A histidine sits midway along a helix of the target, a DUF86 domain-containing protein from unclassified Acidobacteriota, with a second histidine beside it and an aspartate one turn away. Neighbouring loops and helices complete the site for a 71-residue minibinder. Nothing here has been measured: every structure and every outcome is computed.

Target sequence: MVDRYVVQTRLAKIREYLTLLRRIRRLADERHFVKDPLIYGNAERYLQLAIQAVLDVSHHIVADKQLGLPADSKEVFGLLATHKVLSPRLSKKLTSMAGFRNVLVHEYLEIDRRRVYRALKEDLRDFEQFIKAVSKLL

Starting binder sequence: SVLEKFKKFVKKLKDSNEYYYNEYQEKAFKRIFKELEELAKSGKYSDEELEKEMQKLAYKFMKEVYSYPYQ

That histidine is the target's H59, and M62 and Y66 from the binder's third helix rest against it. The binder's F9, A58 and Y59 gather around target L69, while binder S16, in the first helix, hydrogen-bonds to the backbone of target S73. Each variant is made from, and compared with, the best binder so far, called the working design.

## K63L/Y70R

What is the expected binding outcome of K63L/Y70R? Probably little change. In the third helix, leucine gives up K63's salt bridge to target D64 but still lies against target H60 and A63. Near the binder's end, arginine replaces Y70's hydrogen bond to target D56 with a salt bridge, and the pose shifts. Gain and loss may cancel. The starting binder remains the working design.

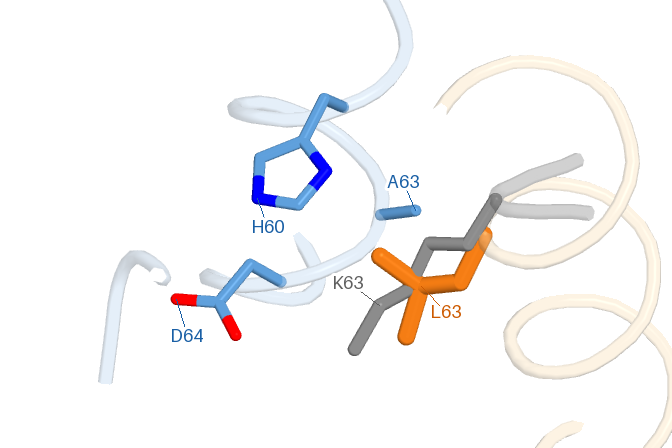
K63L beside target H60, A63 and D64, with the old side chain in gray, the new one in orange and target residues in blue. The close-ups each come from a single predicted structure, whose polar contacts are dashed; the text counts only contacts that most of the models share.

## E18Y

Which direction does predicted binding move with E18Y? It stays about flat. Tyrosine at this loop position touches and hydrogen-bonds to target H106 just as glutamate does, which suggests that the negative charge is dispensable. The mutation is not kept.

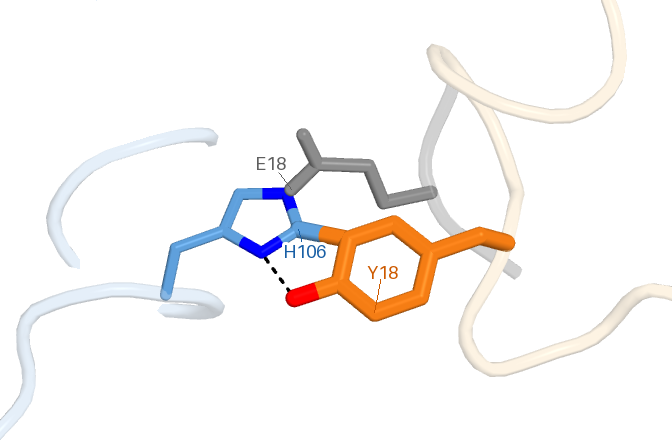
E18Y next to target H106.

## K14M/E18P/Y66F

With K14M/E18P/Y66F, does the binder become less sticky toward the target? No, it is predicted to become stickier. Position 14, in the first helix, makes no lasting target contact before or after. Proline loses the hydrogen bond to target H106 but stays against its ring, and may stiffen the loop. Phenylalanine likewise drops the bond to target H59 while still covering H59 and D56.

Nearby, binder N17 gains a hydrogen bond to target S73, and binder Y19 meets target Q52. No single mutation can take the credit, and all three enter the working design.

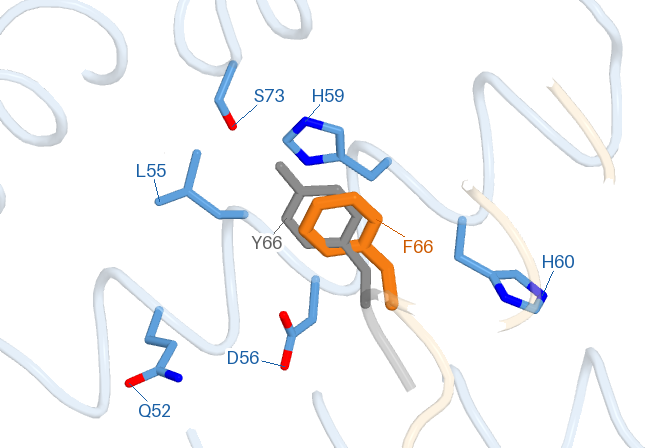
Y66F among target residues including L55, D56, H59 and H60.

## Y19F/Y20S/Y59I

Does Y19F/Y20S/Y59I compromise recognition of the target? Yes, predicted recognition suffers badly. In the binder's loop, F19 keeps target Q52 but loses R101, and the small S20 abandons tyrosine's contacts with target Q52 and D56. In the third helix, Y59 spreads over target A63, Q66, G68 and L69, whereas isoleucine only grazes that patch. Lost coverage in either region could be responsible, and the variant is dropped.

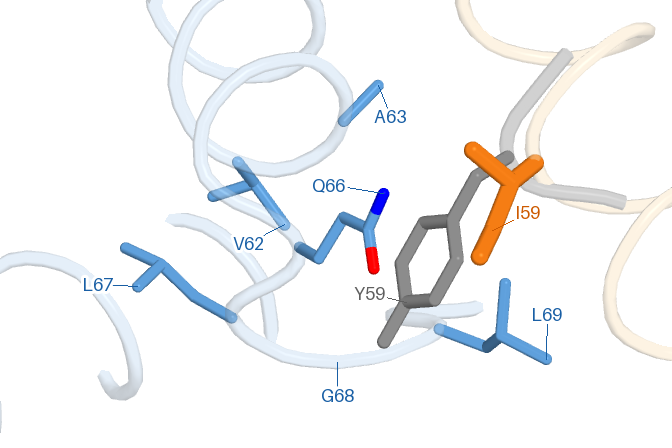
Y59I facing target A63, Q66, G68 and L69.

## K12W/L13T/Q55Y

Does K12W/L13T/Q55Y give better affinity than the working design has? No, predicted affinity is far poorer. W12 still meets target A71, and Y55 still meets target L69. Threonine, however, loses the contact that L13 makes from the first helix to target S73. Being shorter and less suited to a helix, it is a plausible culprit, though it is not tested alone. None of these mutations is kept.

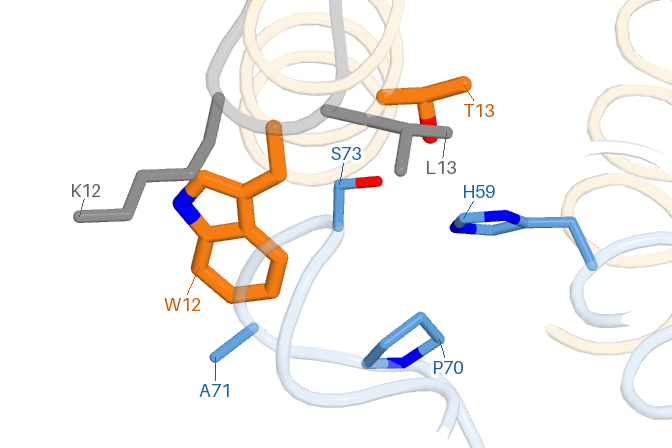
K12W/L13T near target H59, P70, A71 and S73.

## Y21D

What should we expect for binding from Y21D? Probably an improvement. Neither tyrosine nor aspartate at this loop position touches the target steadily, so direct contacts do not explain it. The loop may settle differently: the backbones of binder S16 and P18 gain hydrogen bonds to target N102 and R101, respectively, although binder N17 and Y20 lose bonds of their own. Y21D joins the working design.

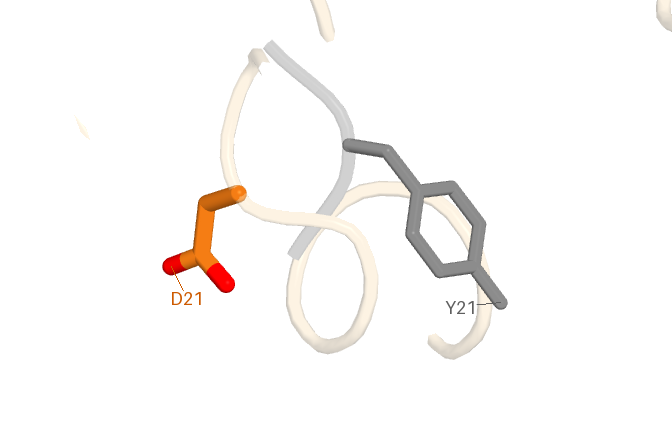
Y21D, with no target residue close enough to be drawn.

## S16I

Which way does modelled binding go with S16I? Sharply downward. Serine nestles against target D72 and S73 and bonds to the S73 backbone. Isoleucine is bulkier and has no hydroxyl to offer. It touches target H59 and S73, and its backbone bonds to target Q52 and R101 instead of N102. These contacts apparently cannot replace serine's close polar fit, so S16 stays.

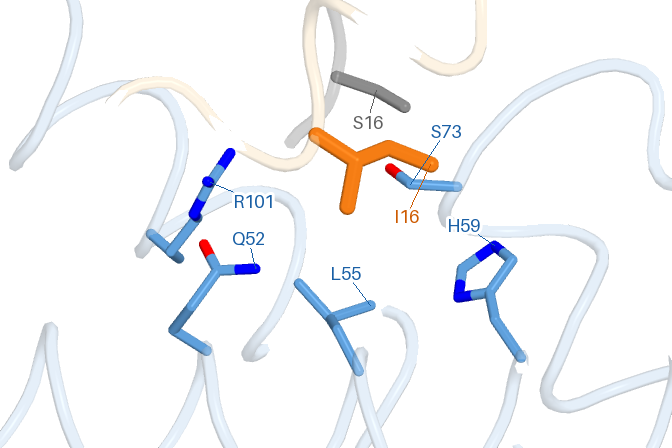
S16I with target Q52, L55, H59, S73 and R101, the old binder laid onto the new pose.

## S16N/N17L/Y59S

Does S16N/N17L/Y59S leave the binder less sticky? Yes, much less in the prediction. Asparagine bonds to the backbone of target A71 rather than S73, and the binder shifts its position. L17 finds no steady partner, while S59 only brushes the surface that tyrosine covers. New salt bridges from binder K12 to target D72 and E75 do not appear to compensate, and the working design stands.

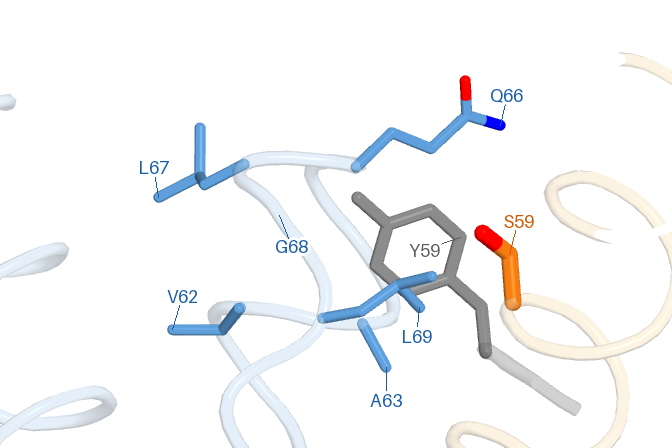
Y59S opposite target A63, Q66, G68 and L69.

## L13K

Is recognition of the target compromised by L13K? Yes, a large loss is predicted. Leucine rests on target S73, whereas lysine reaches to target P70 and hydrogen-bonds to H59. Meanwhile, binder S16 loses its bonds to target S73 and N102. Leucine's nonpolar bulk probably helps seat the serine one helical turn away, and it is retained.

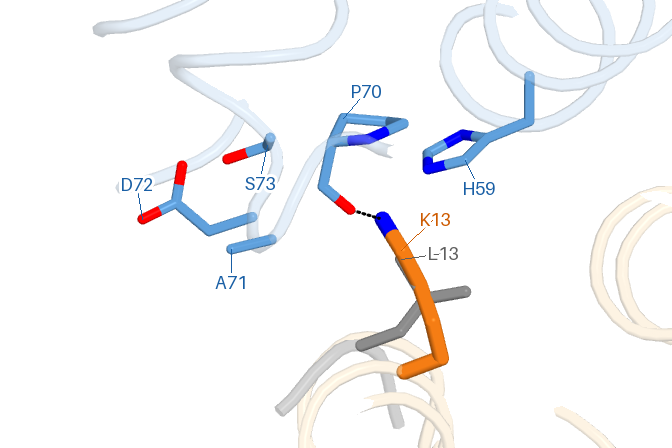
L13K beside target H59 and the stretch from P70 to S73.

## K12R/L13M/F66Y

Does K12R/L13M/F66Y raise affinity above that of the working design? No, computed affinity is much poorer. Arginine gains a bond to the backbone of target A71, and tyrosine keeps phenylalanine's contacts with target D56 and H59. Methionine leaves target S73, however, and binder S16 again loses its hydrogen bonds. Shape may matter at position 13 as well as greasiness, though the other mutations cloud that reading. The variant is set aside.

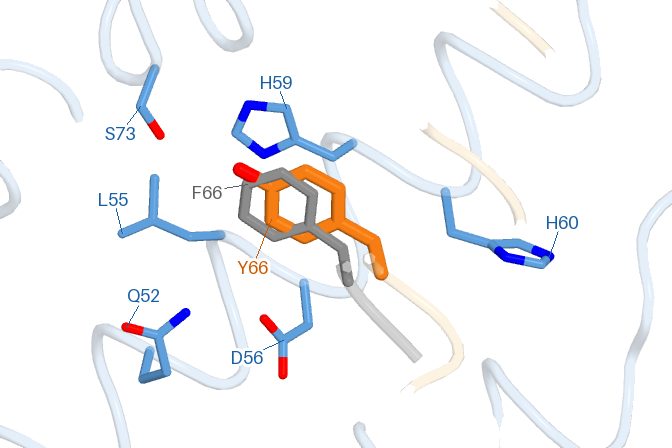
F66Y with target L55, D56, H59 and H60 nearby.

## Y68L

What is the likely effect of Y68L on binding? It is predicted to be about unchanged. In the binder's tail, tyrosine only skims target R10, and leucine skims R10 and D56. Such a peripheral position probably has little to lose in this exchange, which is not carried forward.

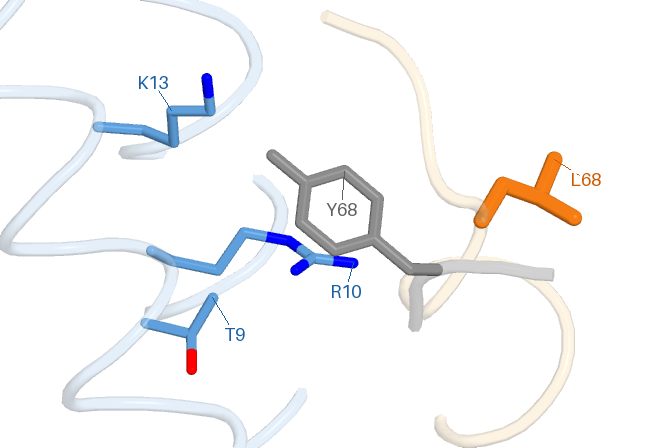
Y68L near target T9, R10 and K13.

## S16N/F66I

In which direction does S16N/F66I move binding? Steeply downward, according to the prediction. Isoleucine preserves the contacts with target D56 and H59, though without a flat ring. Asparagine once more bonds to the backbone of target A71 in place of S73. The repetition suggests that a longer polar side chain misplaces this segment, but F66I may share the blame. Neither is kept.

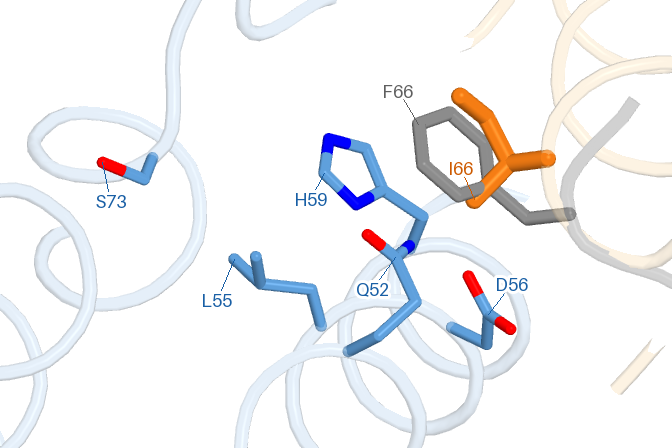
F66I among target Q52, L55, D56, H59 and S73.

## Y59R/Y68N

With Y59R/Y68N, does the binder lose stickiness? No, it is modelled as stickier. Arginine stays against target A63 and Q66 while giving up G68 and L69, and N68 has no regular target contact. Elsewhere, binder Y19 gains a hydrogen bond to target Q52, binder Y20 meets target V105, and binder F66 reaches target L55.

Arginine's long chain may provide reach that isoleucine and serine lack at position 59, although its effect cannot be separated from that of Y68N. Both mutations pass into the working design.

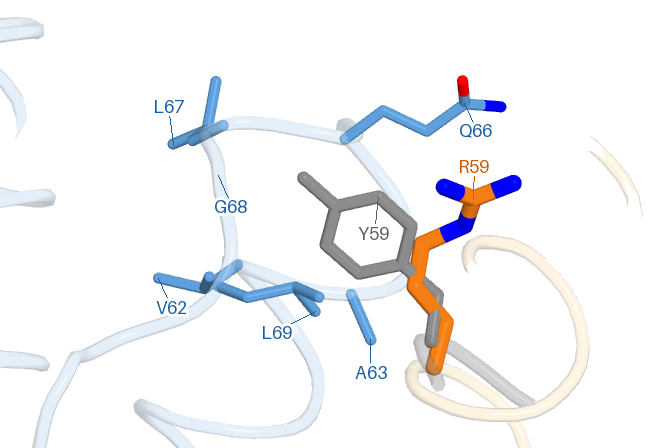
Y59R alongside target A63, Q66, G68 and L69.

## Y20H/F66Y/S67R

Does Y20H/F66Y/S67R impair recognition? Yes, it is expected to do so severely. Histidine loses Y20's hydrogen bond to target Q48 and its contact with V105. Arginine loses the bond from S67, in the third helix, to target H60. Y66 keeps phenylalanine's contacts, so the other two mutations look more suspect. Binder L13 and S16 also come away from target S73. The working design is unchanged.

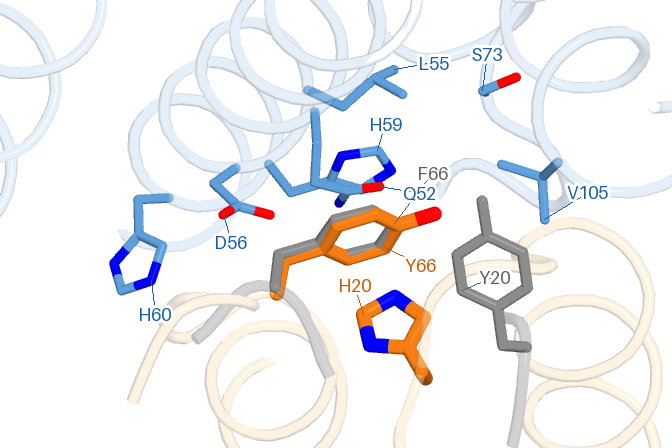
F66Y/Y20H with target residues including Q52, D56, H59, H60 and V105.

## S67I

Does S67I offer better affinity than the working design? No, predicted affinity is poorer. Isoleucine cannot reproduce serine's hydrogen bond to target H60 and makes only glancing contact with target R10, D56 and H60. This polar patch seems to suit a small hydroxyl better than a branched hydrocarbon, and S67 stays.

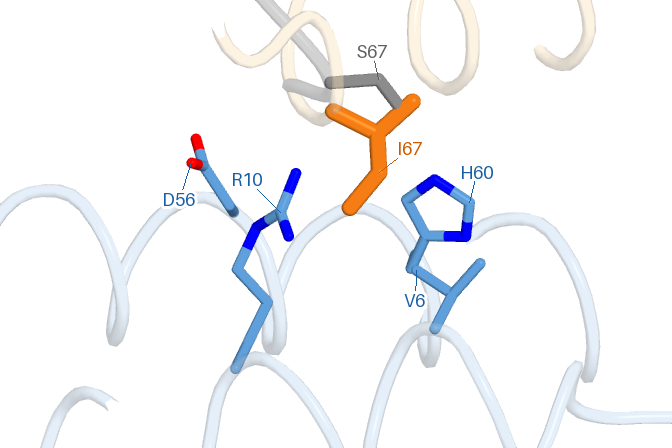
S67I near target V6, R10, D56 and H60.

## N17Y/P18E/F66L

What binding outcome is expected from N17Y/P18E/F66L? Probably greatly diminished binding. Where N17 makes only light contact, tyrosine lies against target L55, H59 and D72 and bonds to H59 and the backbones of D72 and S73. Glutamate adds a bond to target H106, while L66 loses target L55 and H60.

Binder L13 and S16 both lose hold of target S73, so the large tyrosine may be displacing them. New contacts can come at the expense of existing ones, and this variant is not adopted.

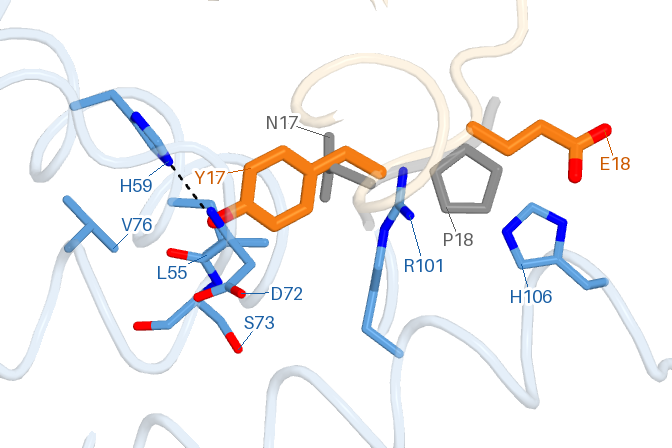
N17Y/P18E among target L55, H59, D72, S73, R101 and H106.

## F9A

Where does predicted binding go with F9A? Far downward. Phenylalanine in the first helix leans on target L69, and alanine removes that ring. No reliable placement of the binder emerges, so its new contacts are unknown. The ring may support both this nonpolar contact and the binder's own fold. F9 is retained.

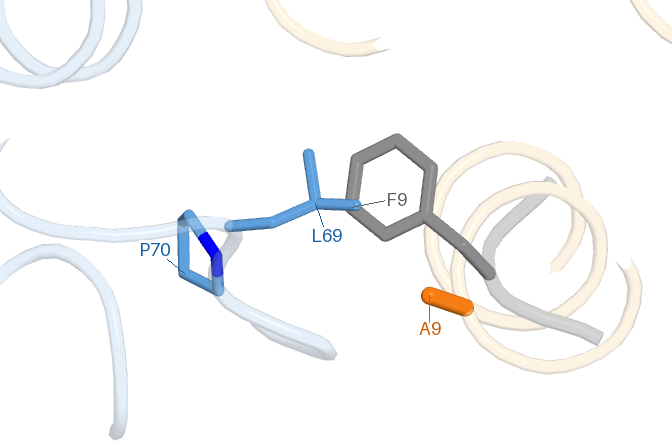
F9A beside target L69 and P70.

## What this target asks of a binder

The best design overall carries K14M/E18P/Y21D/Y59R/Y66F/Y68N. It is predicted to bind far better than the starting binder, and its interface is modelled with confidence.

Final binder sequence: SVLEKFKKFVKKLMDSNPYYDNEYQEKAFKRIFKELEELAKSGKYSDEELEKEMQKLARKFMKEVFSNPYQ

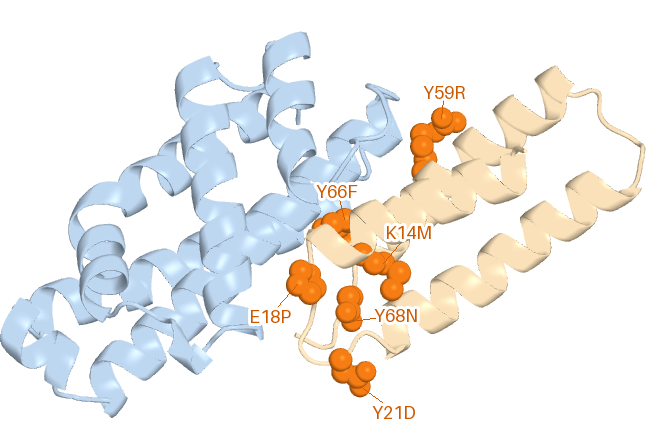
The whole final complex, with the target in pale blue, the binder in pale orange and side chains that differ from the start as orange spheres.

In the binder's first helix, the predictions favor a large nonpolar ring at position 9 against target L69, leucine at 13 against target S73, and a small serine at 16 bonded to the S73 backbone. Single mutations at each are very costly, and every variant that loses this serine bond fares much worse.

In the following loop, the favored combination has proline at 18 against target H106, tyrosines at 19 and 20 bonding to target Q52 and Q48, and aspartate at 21, which appears to help indirectly.

In the third helix, the predictions favor serine at 67 for its bond to target H60. The best design also has a long side chain at 59 over target A63 and Q66, and phenylalanine at 66 across target L55, D56 and H59, though these choices are only tested alongside other mutations. Binder M62 also covers target H59 but is never varied, and the salt bridge from binder K63 to target D64 may be replaceable.

The predictions argue against bulk at binder positions 16 and 67, lysine at 13 and removal of the ring at 9. More tentatively, they disfavor large residues at 17 and shorter ones at 20 and 59. Above all, they favor keeping the fit around target S73 over adding hydrogen bonds or salt bridges that disturb it.